Mutating a helical minibinder against ribonuclease VapC

A binder at this site has to cover aromatic and aliphatic side chains while also meeting the arginines, glutamines and glutamate that lie beside them. Burying nonpolar surface is generally favorable, but taking water away from a polar group carries a cost unless a new partner replaces it. The target is ribonuclease VapC from Pseudomonadota, and the binder is a 65-residue helical protein. All structures and binding effects described here are computed, and none is measured.

Target sequence: MPSLDTNVLVRWLVADDATQADRVLALLAQAQRRGEPLWVPVTVVLELEWVLRSRYGYRRAQILMALDALLQTRELAWQHEAAVEEALWRCRRDEAPDFADCLHLALAAQAGQTPWWTFDRRAARADPARWLAAPSTDDA

Starting binder sequence: RRRLRRLMLRLVILFLRAKNEEDLEAAKEETIEEILEEGSEDTEEELEAVREMFSVMFKIMEEQQ

Predicted complex (target, then binder):
């Protein structure tokens, strides 16, 4: 199963380079004909959100719509798909932290590696996230 | 549905590429025309989904102003 990097997805979504966008469309058509999807590493999911937000100026709602639509695409296979789905769900709740924290938390929870310690007060409101407070004084 | 999911992805791509409300309105009109010309059992469902999706997209774009 072949895999792809962040810029392949960016060219498909944004088409800021028409030649490369056409090559991505050809790759997707080939994947469909072969019945073999293109694999997306979870680190690429994280980078894609950052690139869309930081380099292209898309807003949270636009990026979440794009990630949701991509998850529904049969030509793509996702590393830790359930965690990515959970991250999107967490990200749509009121007072949610940014997508990166939602994804980190979802991955930790799915792997049973909890609590997930954080200095983000919004993230710490939902299990299994926990605010990393100052250590208590030893009073043995 | 497979066809509806493909349509929704196409709409999101159009949204990301739209530079302003005029581009988005043109994309909406073109999308509706294509669905009507194609005509299928799912035409009403697709039109409803498209109108709802563009309504959300216009709201997001207006808030960015």

Each variant is made from, and compared with, the working design, meaning the best design so far. All mutations are in the binder.

The first variant combines L9F and I60K. Binder Leu9, in helix 1, lies against target Trp12, Ala69 and Thr73, and binder Ile60, in helix 3, against target Ala61. The predicted effect is negative, and the starting design stays. The variant cannot be placed reliably on the target, so it has no contacts to interpret. A rigid ring may crowd position 9, or lysine may suit a nonpolar contact poorly.

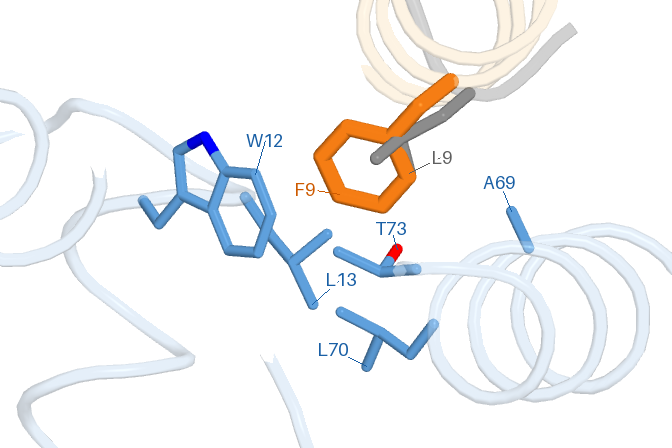
L9F near target Trp12, Leu13, Ala69, Leu70 and Thr73, with the old side chain gray, the new one orange and target residues blue. Each close-up shows one of several predicted models, with close polar atoms joined by dashes; the description keeps to bonds found in a majority of the models.

R2Y and R5D alter the binder's N-terminal end. Arg2 has no consistent partner, while Arg5 touches target Gln72 and sits near the positive charge of target Arg74. The pair has a positive predicted effect and joins the working design. Tyr2 hydrogen-bonds to target Gln32 and Glu75 and rests on Arg74, Asp5 keeps the Gln72 contact, and binder Leu9 now reaches target Leu70. Either the new hydrogen bonds or relief from charge repulsion could account for the gain.

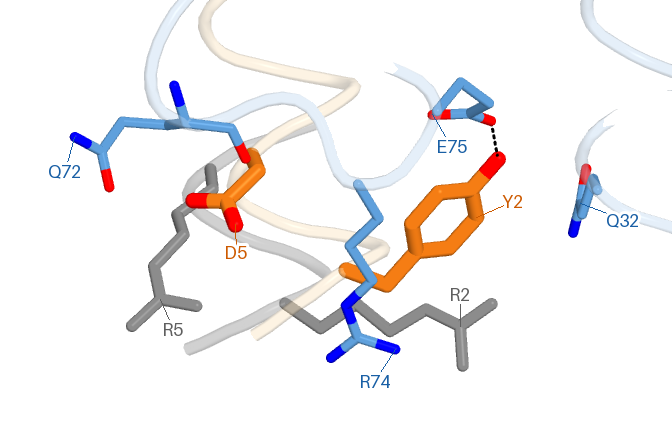
R2Y and R5D with target Gln32, Gln72, Arg74 and Glu75.

D5S comes with L16W. Binder Asp5 touches target Gln72, and binder Leu16 lies against target Leu13 and Tyr58, with a backbone hydrogen bond to the latter. Here the predicted effect is strongly negative, and both are discarded. No dependable binding arrangement emerges. Tryptophan may be too large for the space leucine fills, although the lost charge at position 5 could also matter.

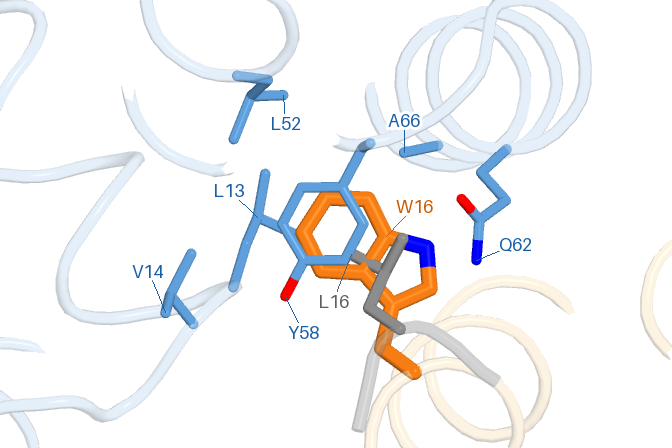
L16W among target Leu13, Val14, Leu52, Tyr58, Gln62 and Ala66.

V12A shortens a helix 1 side chain that contacts target Met65, Ala66 and Ala69. Its predicted effect is negative, so valine stays. Binder Ala12 reaches only Met65. Binder Phe15 and Leu16 gain contacts around target Gln62, but the hydrogen bond to target Tyr58 is lost, as is the contact with target Gln72. The valine's methyl groups probably fill space above the two small target alanines.

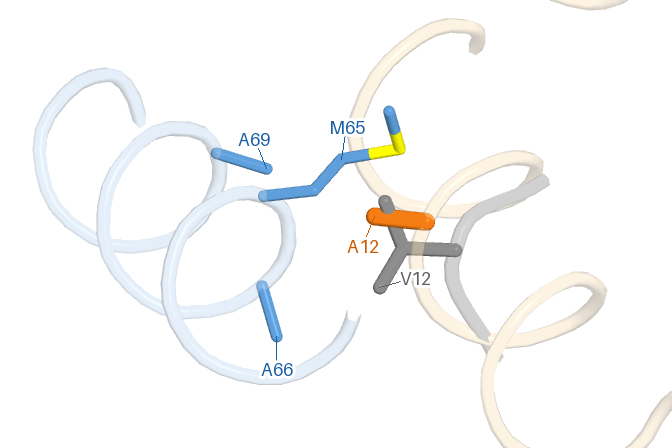
V12A opposite target Met65, Ala66 and Ala69.

In another variant, L16M replaces the leucine beside target Leu13 and Tyr58, and I60W replaces the isoleucine on target Ala61. The predicted effect is negative and neither is kept. The binder's placement becomes uncertain. Both new residues are hydrophobic, which suggests that size or shape matters at one or both positions.

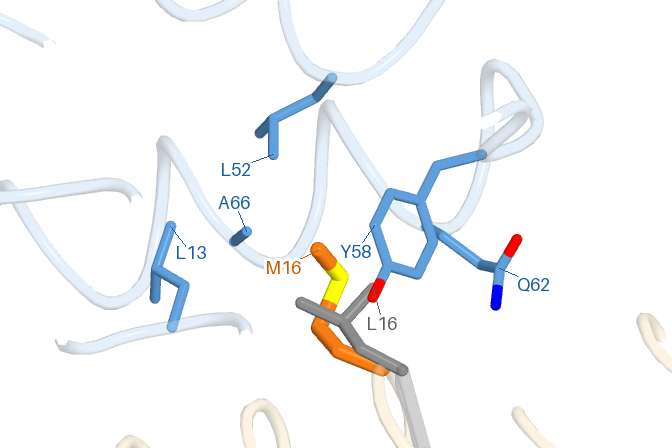
L16M with target Leu13, Leu52, Tyr58, Gln62 and Ala66.

Y2W and R6K change the tyrosine that engages target Gln32, Arg74 and Glu75 and the helix 1 arginine that forms a salt bridge with Glu75. The predicted effect is about neutral, leaving the working design as it is. Trp2 finds no lasting contact, while Lys6 keeps the salt bridge and adds a hydrogen bond to Gln32. The lysine may make up for what position 2 loses, or the tyrosine's contacts may be worth little.

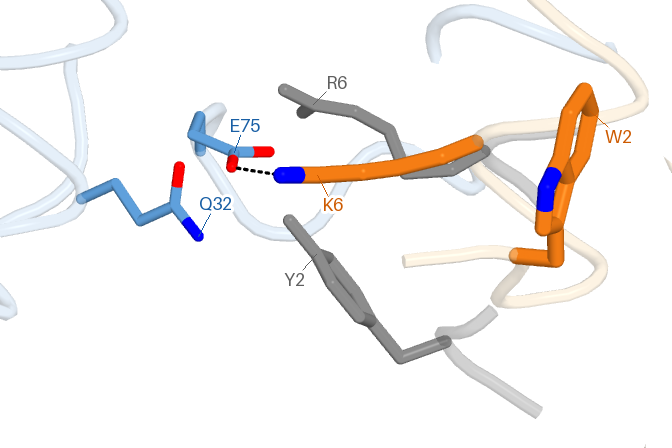
Y2W and R6K near target Gln32 and Glu75, with the old binder laid onto the new pose.

S55A removes a hydroxyl from a helix 3 residue that makes no regular contact with the target. The prediction is essentially unchanged, and serine is retained. Alanine does not engage the target either, and its usual preference for helices brings no evident benefit.

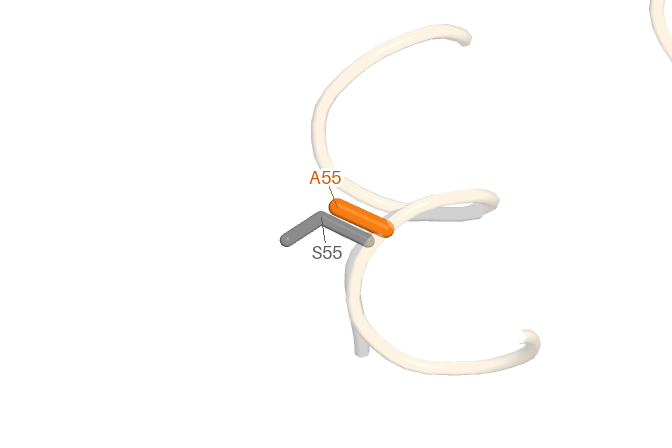
S55A, with no target residue close enough to be drawn.

F15T is paired with M53L. Binder Phe15, in helix 1, covers target Gln62 and Met65, and binder Met53 meets the same methionine from helix 3. Together they have a negative predicted effect and are dropped. Leu53 still touches Met65, but Thr15 loses hold of the target. Binder Met57 and Ile60 pick up target Gln62, and binder Tyr2 loses its hydrogen bond to target Glu75. Removal of the broad aromatic surface is the likelier cause, though the two mutations are not separated.

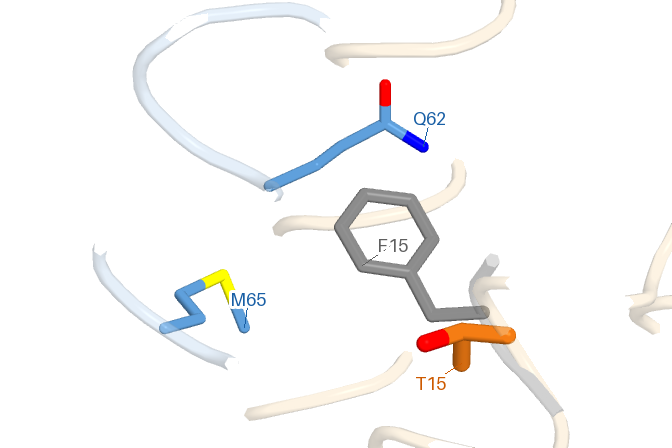
F15T beside target Gln62 and Met65.

Y2R restores the original residue in place of the tyrosine at target Gln32, Arg74 and Glu75, while E21I changes a helix 2 residue outside the interface. There is no appreciable predicted effect, and neither is adopted. Arg2 lies against Arg74 despite their like charges, without the tyrosine's hydrogen bonds, and Ile21 stays out of contact. This tolerance hints that R5D supplies more of the earlier gain than R2Y does.

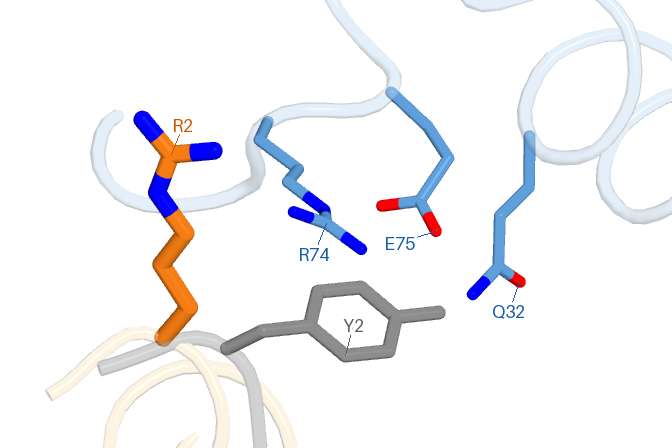
Y2R with target Gln32, Arg74 and Glu75.

V12F and F15Q both fall in helix 1, where Val12 meets target Met65, Ala66 and Ala69, and Phe15 meets target Gln62 and Met65. A large negative effect is predicted, so the working design stands. The complex has no trustworthy geometry. Plausibly, a ring overfills the space at position 12 while glutamine takes nonpolar cover away from Met65.

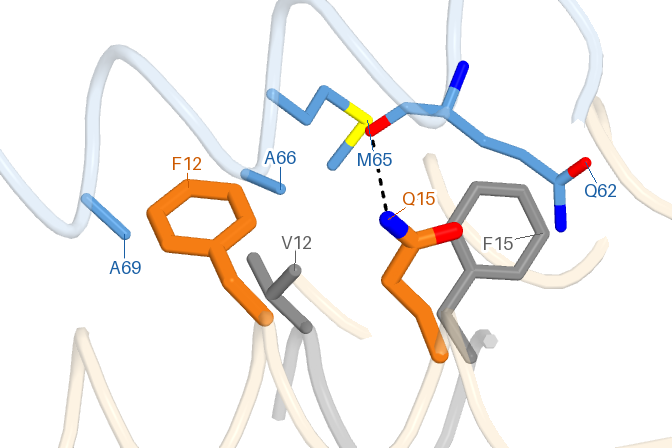
V12F and F15Q facing target Gln62, Met65, Ala66 and Ala69.

T31I accompanies Q64M. Binder Thr31, in helix 2, has no stable target contact, while binder Gln64, near the end of helix 3, touches target Arg59 and hydrogen-bonds to target Gln62. The predicted effect is positive, and both mutations are carried forward. Met64 lies against Arg59 and Gln62, whose side chains offer methylene groups as well as polar tips. Ile31 remains off the target but might stabilize the binder's own fold, so neither mutation can be credited alone.

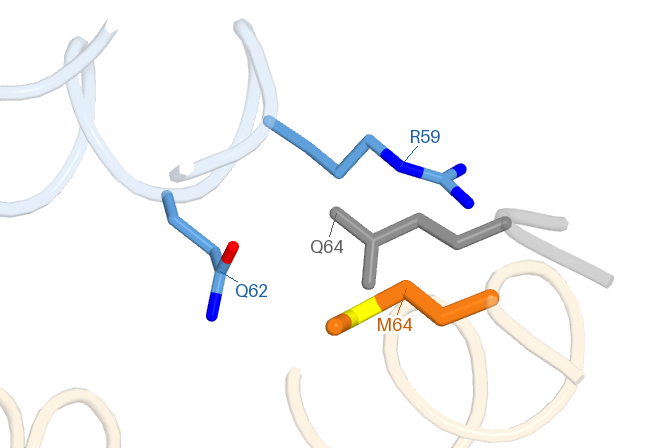
Q64M next to target Arg59 and Gln62.

L9M exchanges a branched side chain for an unbranched one. In the current working design, Leu9 contacts target Trp12 and Ala69. The predicted effect is strongly positive, and this variant becomes the working design. Met9 keeps both partners and adds target Leu13 and Leu70. Nearby, binder Arg3 forms a salt bridge with target Glu75 and settles against the like-charged target Arg74. Binder Tyr2, Asp5 and Val12 give up contacts with target Arg74, Gln72 and Ala69, respectively. Slender, flexible methionine probably follows this hydrophobic recess more closely than leucine or a rigid phenylalanine can.

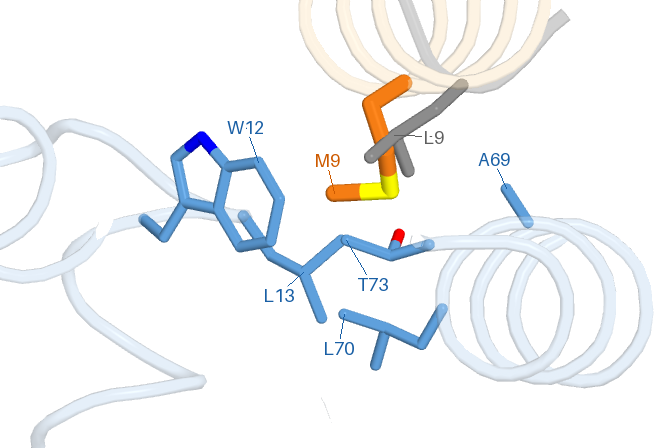
L9M among target Trp12, Leu13, Ala69, Leu70 and Thr73.

M8A trims the neighboring helix 1 methionine, which only grazes target Ala69. The predicted effect is large and negative, and Met8 is kept. Ala8 actually makes firmer contact with Ala69, but binder Arg3 loses target Arg74 and Glu75. The local contacts do not explain the drop. Met8 may help to hold the helix in position.

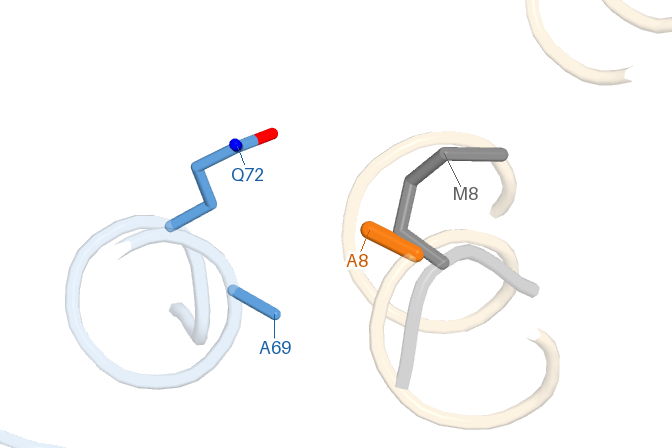
M8A near target Ala69 and Gln72.

I13L and I60V are chemically conservative mutations. Binder Ile13, in helix 1, rests on target Trp12 and Leu13, and binder Ile60 on target Ala61. Their combined predicted effect is strongly negative, and both isoleucines remain. Leu13 in the binder keeps the same partners, whereas Val60 scarcely reaches Ala61. Binder Arg3 again loses its contacts, although binder Tyr2 and Val12 regain some. Altered branching at position 13 or shorter reach at 60 may shift how the helices sit.

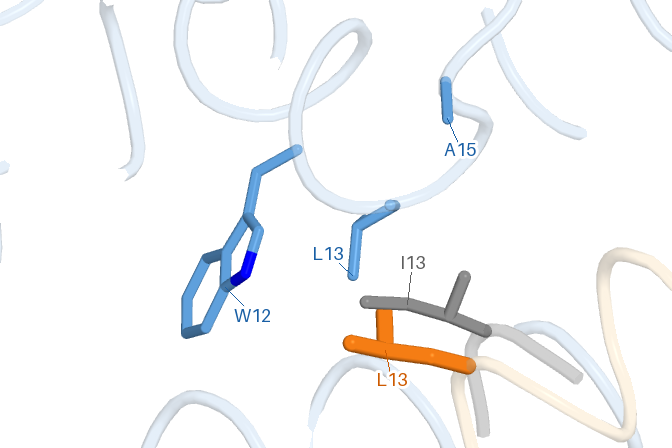
I13L with target Trp12, Leu13 and Ala15.

D5R is combined with R17N. In the working design, binder Asp5 now lies against target Thr73 and Arg74, making a salt bridge to Arg74 and a hydrogen bond to its backbone, though the acidic target Glu75 is close. Binder Arg17, in helix 1, just brushes target Val14 and Ala15. The predicted effect is sharply negative, and the variant is set aside. Arg5 contacts only target Gln72, and Asn17 skims target Leu13 and Val14. Binder Arg3 disengages, while binder Tyr2 and Val12 gain contacts. Charge reversal beside Arg74 is a likely cause, with a contribution from R17N still possible.

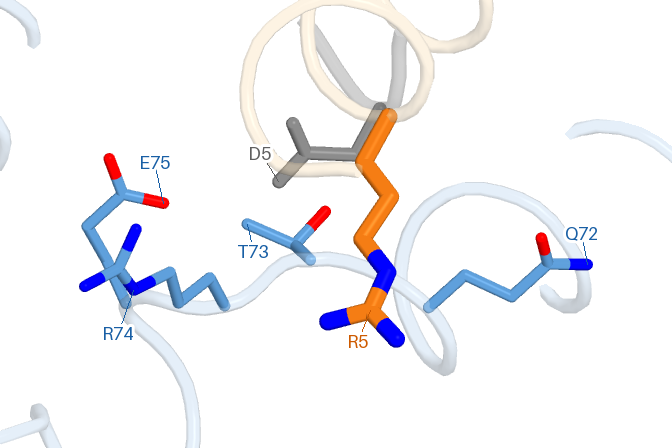
D5R alongside target Gln72, Thr73, Arg74 and Glu75.

R1G and D5H replace the binder's first residue, which has no fixed partner, and the aspartate engaged with target Thr73 and Arg74. A strongly negative predicted effect rules out carrying them forward. Gly1 makes only glancing contact with Arg74, and His5 rests against it without the salt bridge or backbone hydrogen bond. Binder Tyr2 gains target Gln32, but binder Arg3 loses its partners. Every variant that removes Asp5 fares far worse, which points to a role for the carboxylate, although each carries a second mutation.

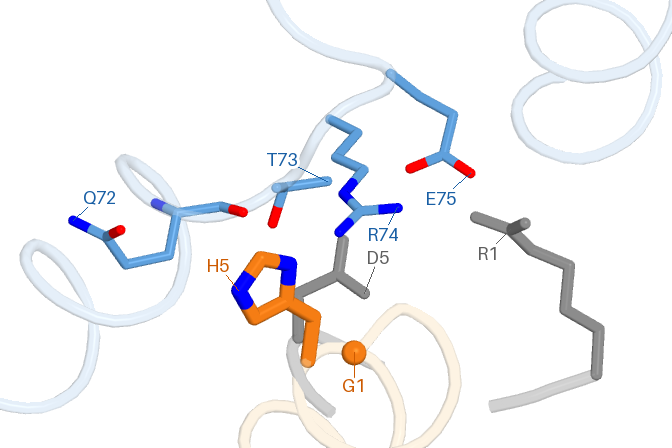
D5H and R1G with target Gln72, Thr73, Arg74 and Glu75.

A26E puts a charge on helix 2, where alanine has no persistent target contact. The predicted effect is roughly nil, and the mutation is not retained. Glu26 likewise finds no partner on the target, which probably explains the indifference.

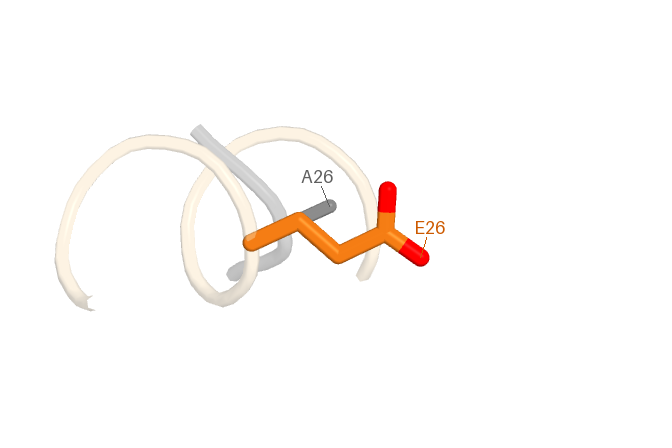
A26E, with no target residue near enough to show.

The best design overall is the one produced by L9M. It carries R2Y, R5D, L9M, T31I and Q64M, has a confidently modelled interface, and is predicted to be far better than the starting binder.

Final binder sequence: RYRLDRLMMRLVILFLRAKNEEDLEAAKEEIIEEILEEGSEDTEEELEAVREMFSVMFKIMEEMQ

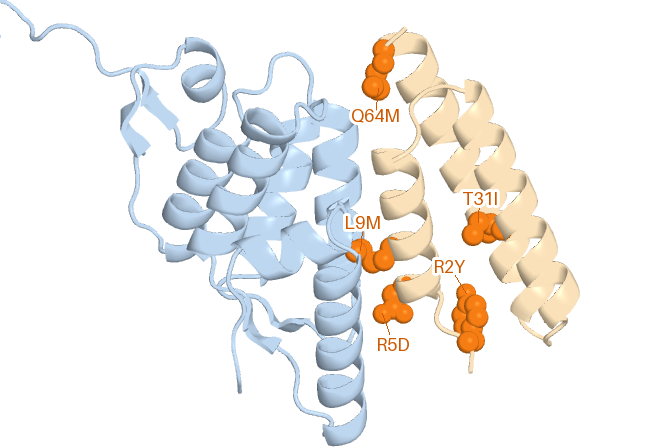
The whole final complex, with the target pale blue, the binder pale orange and side chains that differ from the start as orange spheres.

The predictions favor a closely fitted hydrophobic face on binder helix 1. The clearest preferences are flexible methionine at position 9, reaching target Trp12, Leu13, Ala69 and Leu70, valine over alanine at 12, and methionine over alanine at 8 despite its slight contact. Binder Ile13, Phe15 and Leu16 complete this face, covering target Trp12, Leu13, Tyr58, Gln62 and Met65. From helix 3, the favored design places nonpolar Met53, Val56 and Met57 on target Met65, Ile60 on target Ala61, and Met64 along target Arg59 and Gln62.

At the polar edge, the predictions favor complementary charges: binder Asp5 for target Arg74, and binder Arg3 and a basic residue at 6 for target Glu75. Binder positions 2, 21, 26 and 55 tolerate the mutations tried. The predictions argue against trimming positions 8 or 12 and, on the less direct evidence of paired mutations, against bulky rings at 9, 12, 16 or 60, polar residues at 15, reshaping the isoleucines at 13 and 60, and removing the negative charge at 5.